# A minibinder against a pentapeptide repeat protein

The target was a pentapeptide repeat protein from Bacillota.

Target sequence: MKIEKPRIPSYLEEQTEFHKMVEEEPYLQGLSFKNCLIREPELPCLHLDGIVFENVCFEDCNFLNIDMIDVIFENCEFNNVVFSDGAIHRTIFKTCRAMGTQFIDCVLHNIQYIECNLHYANFSGSRYKQTIYKKCDIGSSSYIQCEFKKALFEHCSLVDSEFYNTSLDGMNFATSEIDGIGVTQDLLKGAIVSTDQALQLVKLLGLIVDETELE

Starting binder sequence: DILDLIKEIEDFQELARLVKDKKDKRLLQIALNYAQRLLEQAKNASPEERAIIEAIVKRYLEFFKDKIEKLLS

Modelled complex:
Amino acid sequence: MKIEKPRIPSYLEEQTEFHKMVEEEPYLQGLSFKNCLIREPELPCLHLDGIVFENVCFEDCNFLNIDMIDVIFENCEFNNVVFSDGAIHRTIFKTCRAMGTQFIDCVLHNIQYIECNLHYANFSGSRYKQTIYKKCDIGSSSYIQCEFKKALFEHCSLVDSEFYNTSLDGMNFATSEIDGIGVTQDLLKGAIVSTDQALQLVKLLGLIVDETELE
Amino acid sequence: DILDLIKEIEDFQELARLVKDKKDKRLLQIALNYAQRLLEQAKNASPEERAIIEAIVKRYLEFFKDKIEKLLS
């Protein structure tokens, strides 16, 4: 799978006062934010283009209808943050703590989540195109009624995650933990799983697996 | 306050049944059922994890409260 990476400008203006920047216009371009706290409880229709956030804490941020392109979040924390109804393109979340972050009804294209905590995150109603999760905790998260056009979960935890009414065709779970995954039976078609995972999934369909002959 | 959130979810589940658009109704029902499942997990969770779940569900419900009211108006 090909993933387009963020196209970050060679020069980024360093900033620490995010609120002042967005007060003039909710369109930020070519900036770097480091080691700061961002709190924007009501900032709909924010536009980010070529931005790097490093060691930033987002608290109580409502970014409804956000438009992001070419953004990197590295070692960031997201506490009570909403990106819902957003359009997010060529974005990397690396080493982020994003428990319970809301990505409802988003369009997500060329996204990488690397070593993130996304436990309880909600991606329901979203459309994905070319997204990779690597070494992420995505437990008890929701992908209810999503549309995937290429997604990969590498070495992730999806324990107790919910995929109701989401086609799993072409999705590869073989290197990830899927205990307790919620699925729609008719939509399992085309999912790629390990042998042990196949045994887990048939139990969800009501089969009783005789494990007395396994040595 | 888990009990108040459970009651609120039940109220929104009833309101969601009145939404006319079939696609919107189905999404709202699924989302509210997911919120309810998280609260059931919180009943048996540590106090710290319970507080996290309650905050997540509260924010989640605020988002859908506006959606439901618009769809019914």

All structures and binding changes described here were predicted by computation, and none was measured.

## 1. p.Arg59Lys

The mutation p.Arg59Lys, in binder helix 3, left predicted affinity about unchanged and was not kept. Arginine had rested against target Asn80, whereas lysine met target Gln102. The binder shifted, and its Phe63 and Phe64 left target Leu64 and Ile104, respectively.

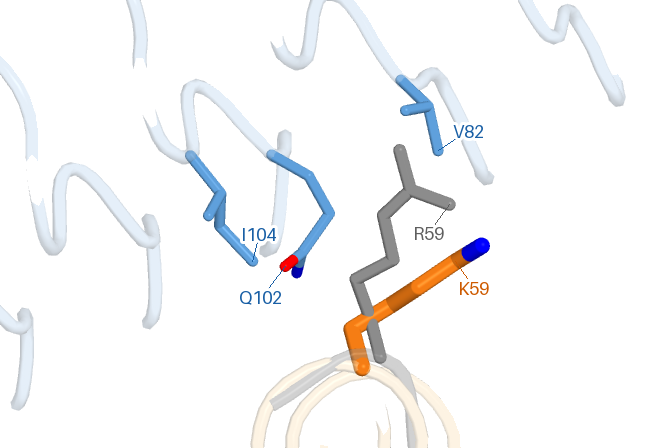
The p.Arg59Lys site with the old binder laid onto the new pose, showing the old side chain in gray, the new in orange, and target Val82, Gln102 and Ile104 in blue. Throughout, dashed lines are the polar contacts of just the one model drawn; the description keeps to bonds found in a majority of the models.

## 2. p.Tyr34Ala

In helix 2, p.Tyr34Ala was predicted to destabilize the complex greatly. Tyrosine had covered target Asn122, Ser141 and Ser142 and hydrogen-bonded to the Ser140 backbone. With alanine, the binder could not be placed reliably, suggesting that the ring served as an anchor.

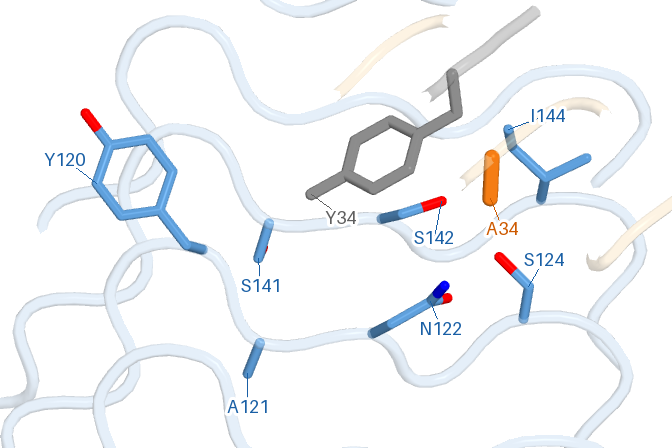
The p.Tyr34Ala site beside target Asn122, Ser141 and Ser142.

## 3. p.Ile52Leu

The helix 3 mutation p.Ile52Leu was strongly favored by the calculation and entered the working design. Isoleucine had only grazed target Met99, while leucine settled against it, perhaps because it branches farther from the backbone. Binder Leu27 also reached target Asn165, although binder Tyr60, Phe63 and Phe64 lost their respective contacts with target Gln102, Leu64 and Ile104.

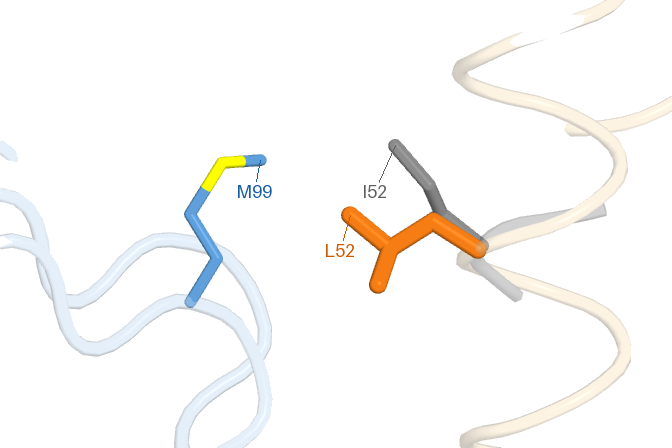
The p.Ile52Leu site beside target Met99.

## 4. p.Gln41Ala and p.Leu52Tyr

Together, p.Gln41Ala in helix 2 and p.Leu52Tyr underperformed severely in silico and were discarded. Glutamine had hydrogen-bonded to target Ser140 and leucine had lain against target Met99, but the variant had no dependable binding mode. The missing amide, the bulky ring or both could have been responsible.

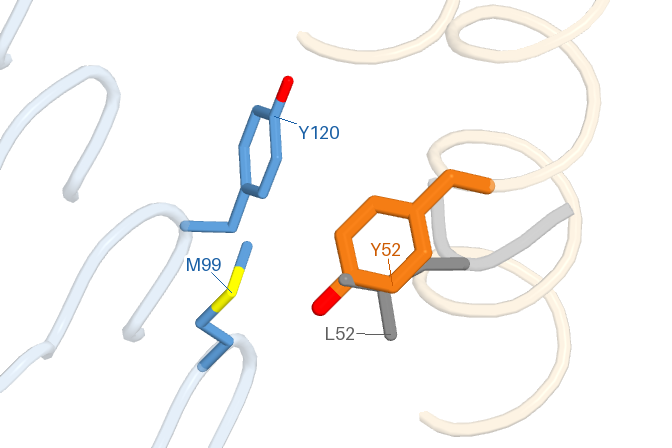
The p.Leu52Tyr site with target Met99 and Tyr120.

## 5. p.Tyr60Asn

Predicted affinity was lower with p.Tyr60Asn in helix 3, so tyrosine stayed. Its ring had leaned on target Ile104, whereas asparagine touched target Gln102. A short polar group was probably a poor substitute beside the hydrophobic isoleucine.

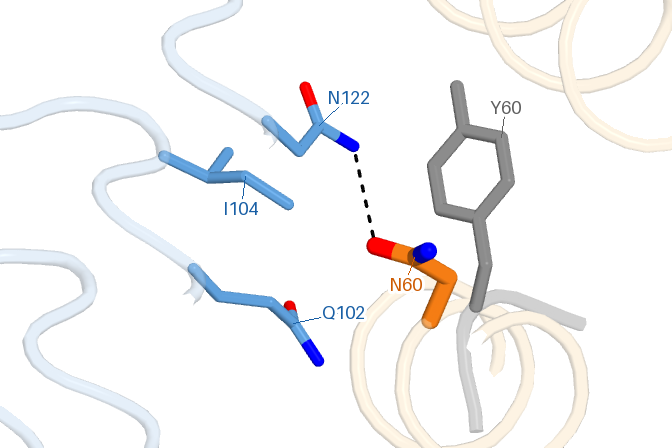
The p.Tyr60Asn site with target Gln102, Ile104 and Asn122.

## 6. p.Ile30Val and p.Leu38Tyr

The helix 2 pair p.Ile30Val and p.Leu38Tyr was expected to give a much weaker binder and was dropped. Isoleucine had contacted target Ile144 and Tyr164, and leucine target Tyr120. With one side chain shortened and the other enlarged, no convincing complex emerged, and their effects could not be separated.

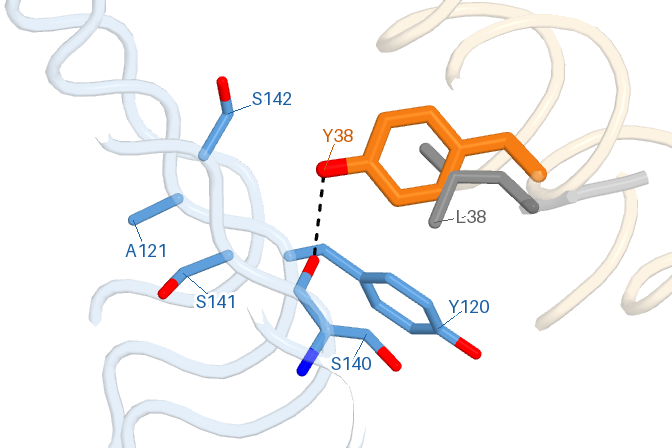
The p.Leu38Tyr site near target Tyr120 and Ser140.

## 7. p.Gln41Ser and p.Arg59Lys

The calculation strongly disfavored p.Gln41Ser combined with p.Arg59Lys, and neither was retained. Serine lost glutamine's hydrogen bond to target Ser140 and found no lasting partner. Lysine still touched target Val82 but lacked arginine's packing and hydrogen bonding at target Asn80. Either loss could have mattered.

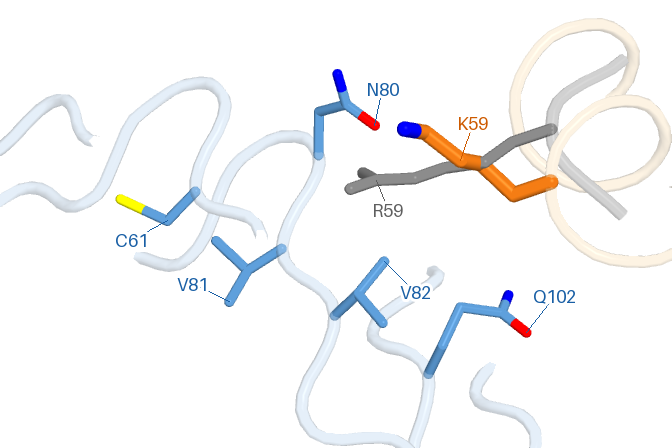
The p.Arg59Lys site with target Asn80 and Val82.

## 8. p.Tyr34Trp and p.Phe63Arg

The variant carrying p.Tyr34Trp and, in helix 3, p.Phe63Arg outperformed the working design in silico and replaced it. Tryptophan preserved tyrosine's contacts with target Ser140, Ser141 and Ser142, adding packing against Asn122 and a hydrogen bond to the Ser141 backbone. Arginine, like phenylalanine, lay against target Ile104, but its charged tip also formed salt bridges with target Asp85 and Asp105.

Elsewhere, binder Arg26 reached target Tyr164, and binder Ile30 reached target Glu162. Both mutations looked chemically suitable, but neither was tested alone.

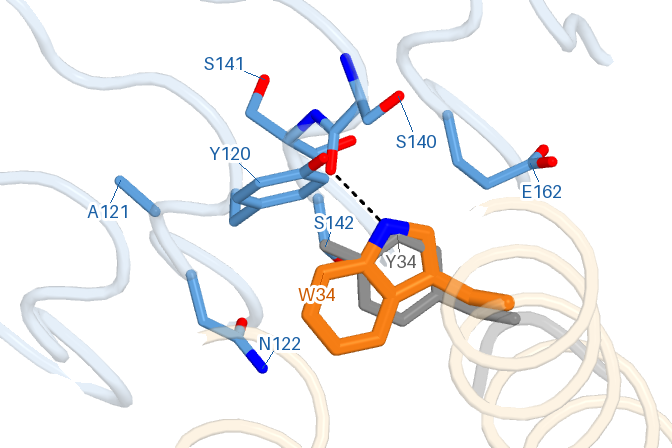
The p.Tyr34Trp site with target Asn122, Ser140, Ser141 and Ser142.

## 9. p.Lys23Leu

In helix 2, p.Lys23Leu was predicted to stabilize the complex and was carried forward. Both side chains merely brushed target Asn165, so local contacts did not explain the gain. Farther away, binder Leu52 met target Asn79 and binder Ile56 met target Asn80. Binder Arg59 exchanged a hydrogen bond to target Asn80 for one to the target Cys61 backbone.

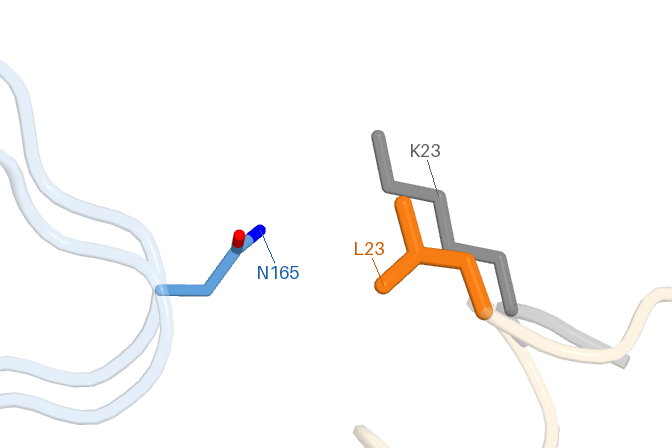
The p.Lys23Leu site near target Asn165.

## 10. p.Leu27Gln

A weaker binder was expected from p.Leu27Gln in helix 2, and it was set aside. Leucine had spanned target Gln145, Tyr164 and Asn165, while glutamine engaged only Gln145. A new hydrogen bond there apparently did not repay the lost packing. The distant contacts gained in round 9 also disappeared.

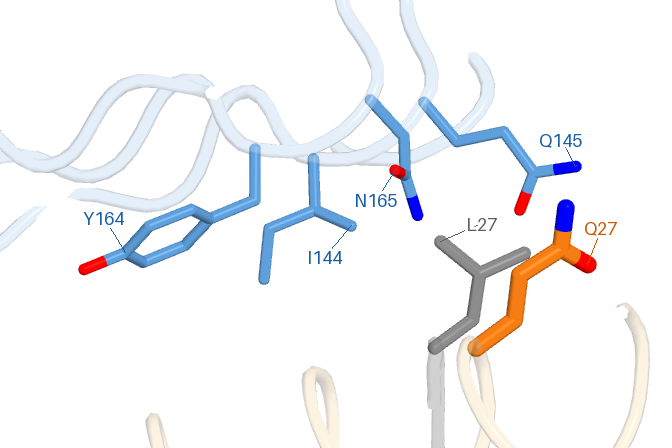
The p.Leu27Gln site with target Gln145, Tyr164 and Asn165.

## 11. p.Gln41Val

With p.Gln41Val, predicted affinity was far lower, and glutamine remained. Valine, short and nonpolar, could not reproduce the hydrogen bond to target Ser140 and only skimmed target Tyr120. Binder Ile56 also parted from target Asn80 and Tyr120. This suggested that losing the long amide had contributed in rounds 4 and 7 too.

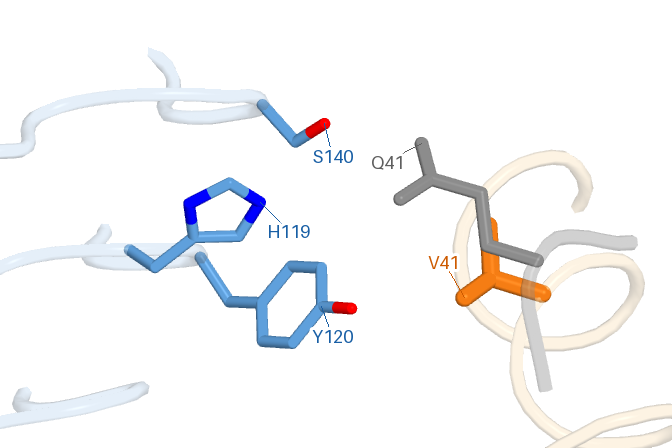
The p.Gln41Val site with target His119, Tyr120 and Ser140.

## 12. p.Asn44Arg

The calculation was essentially indifferent to p.Asn44Arg in helix 2, which was not adopted. Neither side chain engaged the target consistently, so the added charge had no evident partner.

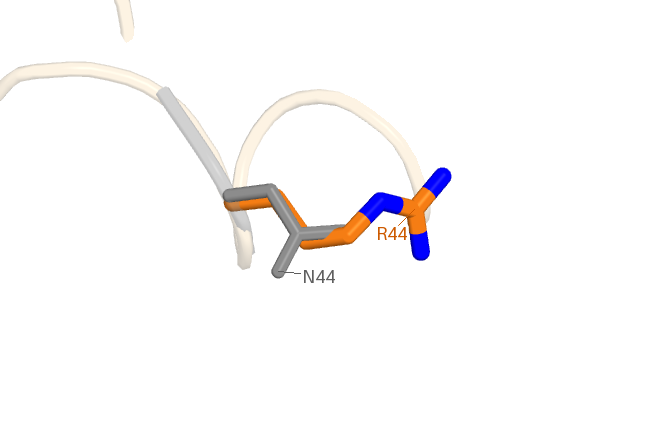
The p.Asn44Arg site, with no target residue near enough to draw.

## 13. p.Arg59Lys

Applied to the current working design, p.Arg59Lys underperformed in silico and was rejected. Arginine had formed a salt bridge with target Asp60, hydrogen-bonded to the Cys61 and Asn80 backbones, and touched Val82. Lysine engaged only Asn80, probably because its amine cannot bridge as many partners as a guanidinium group. The starting design had lacked this network, which may explain the neutral outcome of round 1.

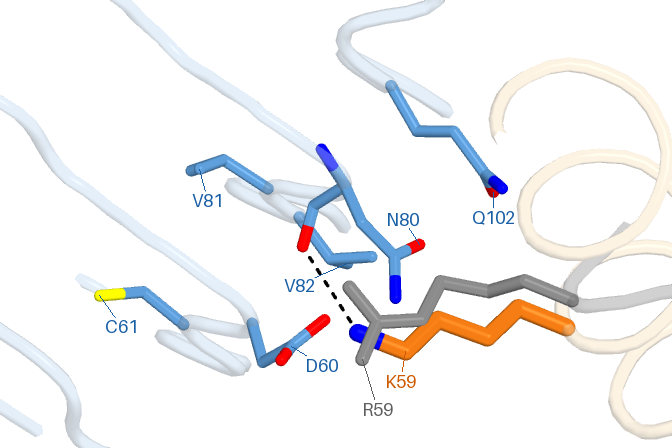
The p.Arg59Lys site with target Asp60, Cys61, Asn80 and Val82.

## 14. p.Tyr60Asn

Repeated in this background, p.Tyr60Asn was predicted to destabilize the complex severely and was not kept. Asparagine hydrogen-bonded to target Asn122 but gave up the ring's contact with target Ile104, and the contacts gained in round 9 vanished. As in round 5, a polar partner seemed not to compensate for lost hydrophobic packing.

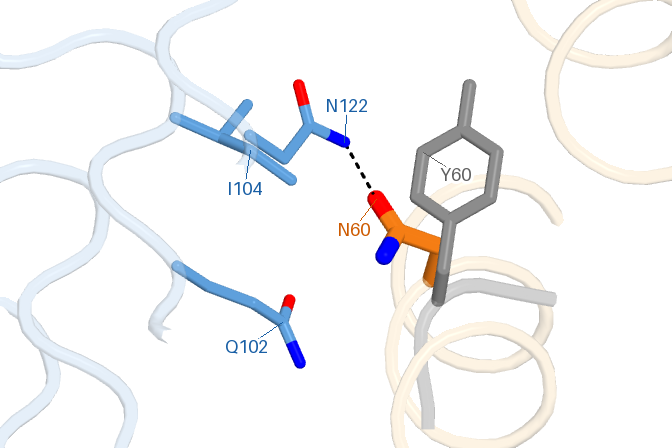
The p.Tyr60Asn site beside target Gln102, Ile104 and Asn122.

## 15. p.Ile30Arg

The mutation p.Ile30Arg was heavily disfavored by the calculation, leaving the working design intact. Isoleucine had fitted against target Ile144, Glu162 and Tyr164, but the arginine variant had no well-defined placement. Despite the nearby glutamate, this patch appeared to suit a compact hydrophobic residue.

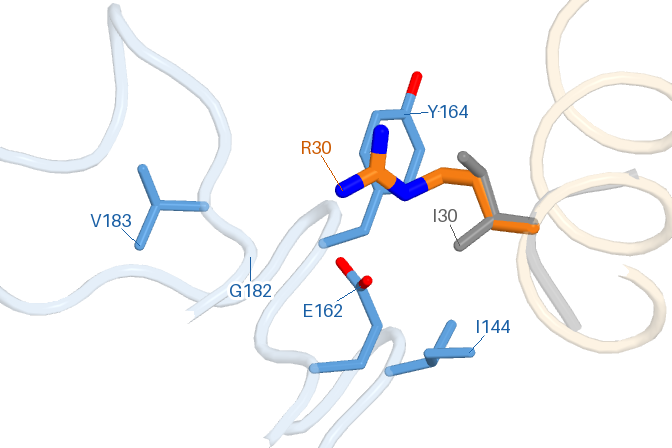
The p.Ile30Arg variant laid onto the earlier design's pose, with target Ile144, Glu162 and Tyr164.

## 16. p.Tyr60Met

Introducing p.Tyr60Met lowered predicted affinity sharply, so tyrosine was retained. Methionine held neither target Ile104 nor any other steady partner, and the round 9 contacts were again lost. Hydrophobicity alone seemed insufficient, pointing to a role for the broad, rigid ring.

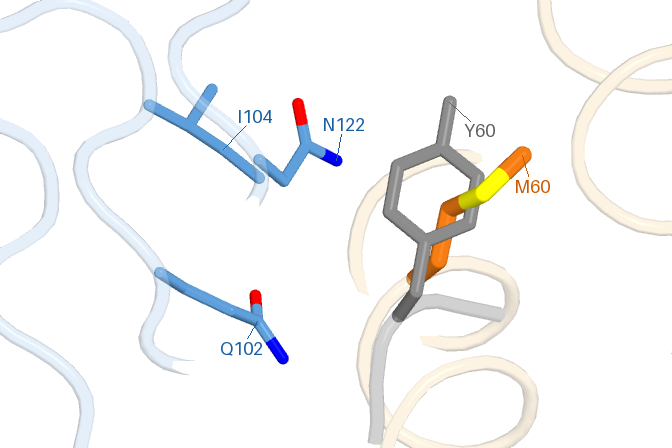
The p.Tyr60Met site with target Gln102, Ile104 and Asn122.

## 17. p.Leu52Thr

The p.Leu52Thr variant was expected to be a far weaker binder and was discarded. Threonine kept leucine's contact with target Met99 but lost Asn79, and binder Ile56 left target Tyr120. Like the original isoleucine, threonine branches close to the backbone, which supported the inference that leucine's shape mattered.

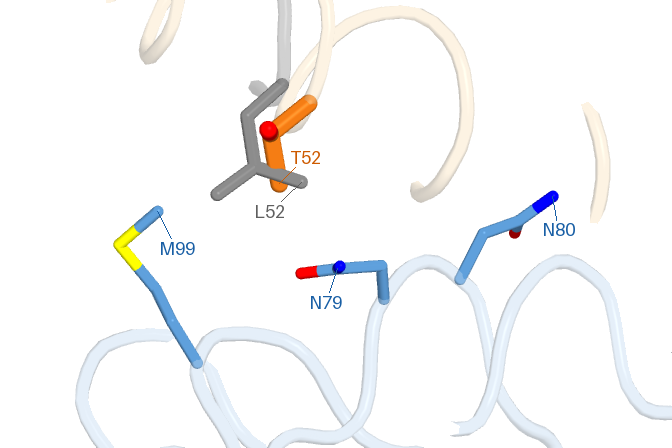
The p.Leu52Thr site with target Asn79, Asn80 and Met99.

## 18. p.Leu23Tyr

In silico, p.Leu23Tyr underperformed by a wide margin and was not adopted. Tyrosine hydrogen-bonded to target Asn165, which leucine had scarcely reached. However, the round 9 contacts of binder Leu52, Ile56 and Arg59 disappeared, so accommodating the ring may have disturbed the seating of helix 3.

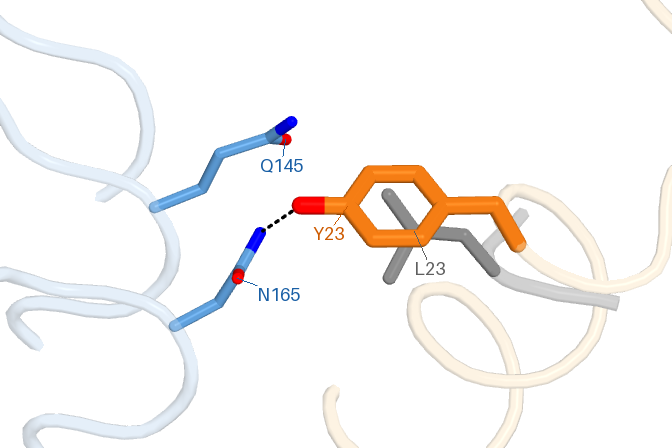
The p.Leu23Tyr site with target Gln145 and Asn165.

## The final design and the target's preferences

The best design was that of round 9, combining p.Lys23Leu, p.Tyr34Trp, p.Ile52Leu and p.Phe63Arg. Its predicted affinity was far higher than that of the starting design, and its interface was modelled with confidence.

Final binder sequence: DILDLIKEIEDFQELARLVKDKLDKRLLQIALNWAQRLLEQAKNASPEERALIEAIVKRYLERFKDKIEKLLS

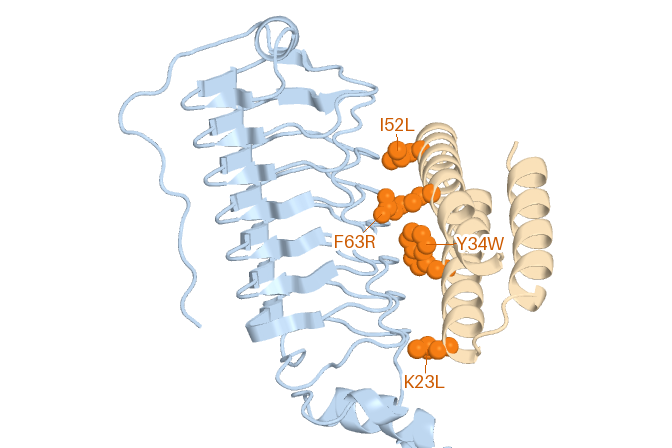
The whole final complex, with the target in pale blue, the binder in pale orange and the side chains that differ from the start as orange spheres.

On binder helix 2, the predictions favored aliphatic Leu27 and Ile30 around target Tyr164, a large aromatic residue at position 34 over target Ser140 to Ser142, and Gln41 hydrogen-bonding to target Ser140. Leucine was preferred at peripheral position 23, for unclear reasons. Binder Arg37 paired with target Glu162, and binder Leu38 joined Glu49, Ile53 and Ile56 of helix 3 around target Tyr120, although none of these was tested individually.

On binder helix 3, the predictions favored Leu52 against target Met99, Arg59 among target Asp60, Cys61 and Asn80, and Tyr60 against target Ile104. Binder Arg63, beside target Asp85 and Asp105, was favored jointly with Trp34.

The calculation disfavored removing the rings at binder positions 34 and 60, placing polar or charged residues at 27, 30 or 52, shortening Gln41, introducing tyrosine at 23, and substituting lysine for Arg59 once its network had formed. A new hydrogen bond repeatedly failed to raise predicted affinity when established packing was lost with it.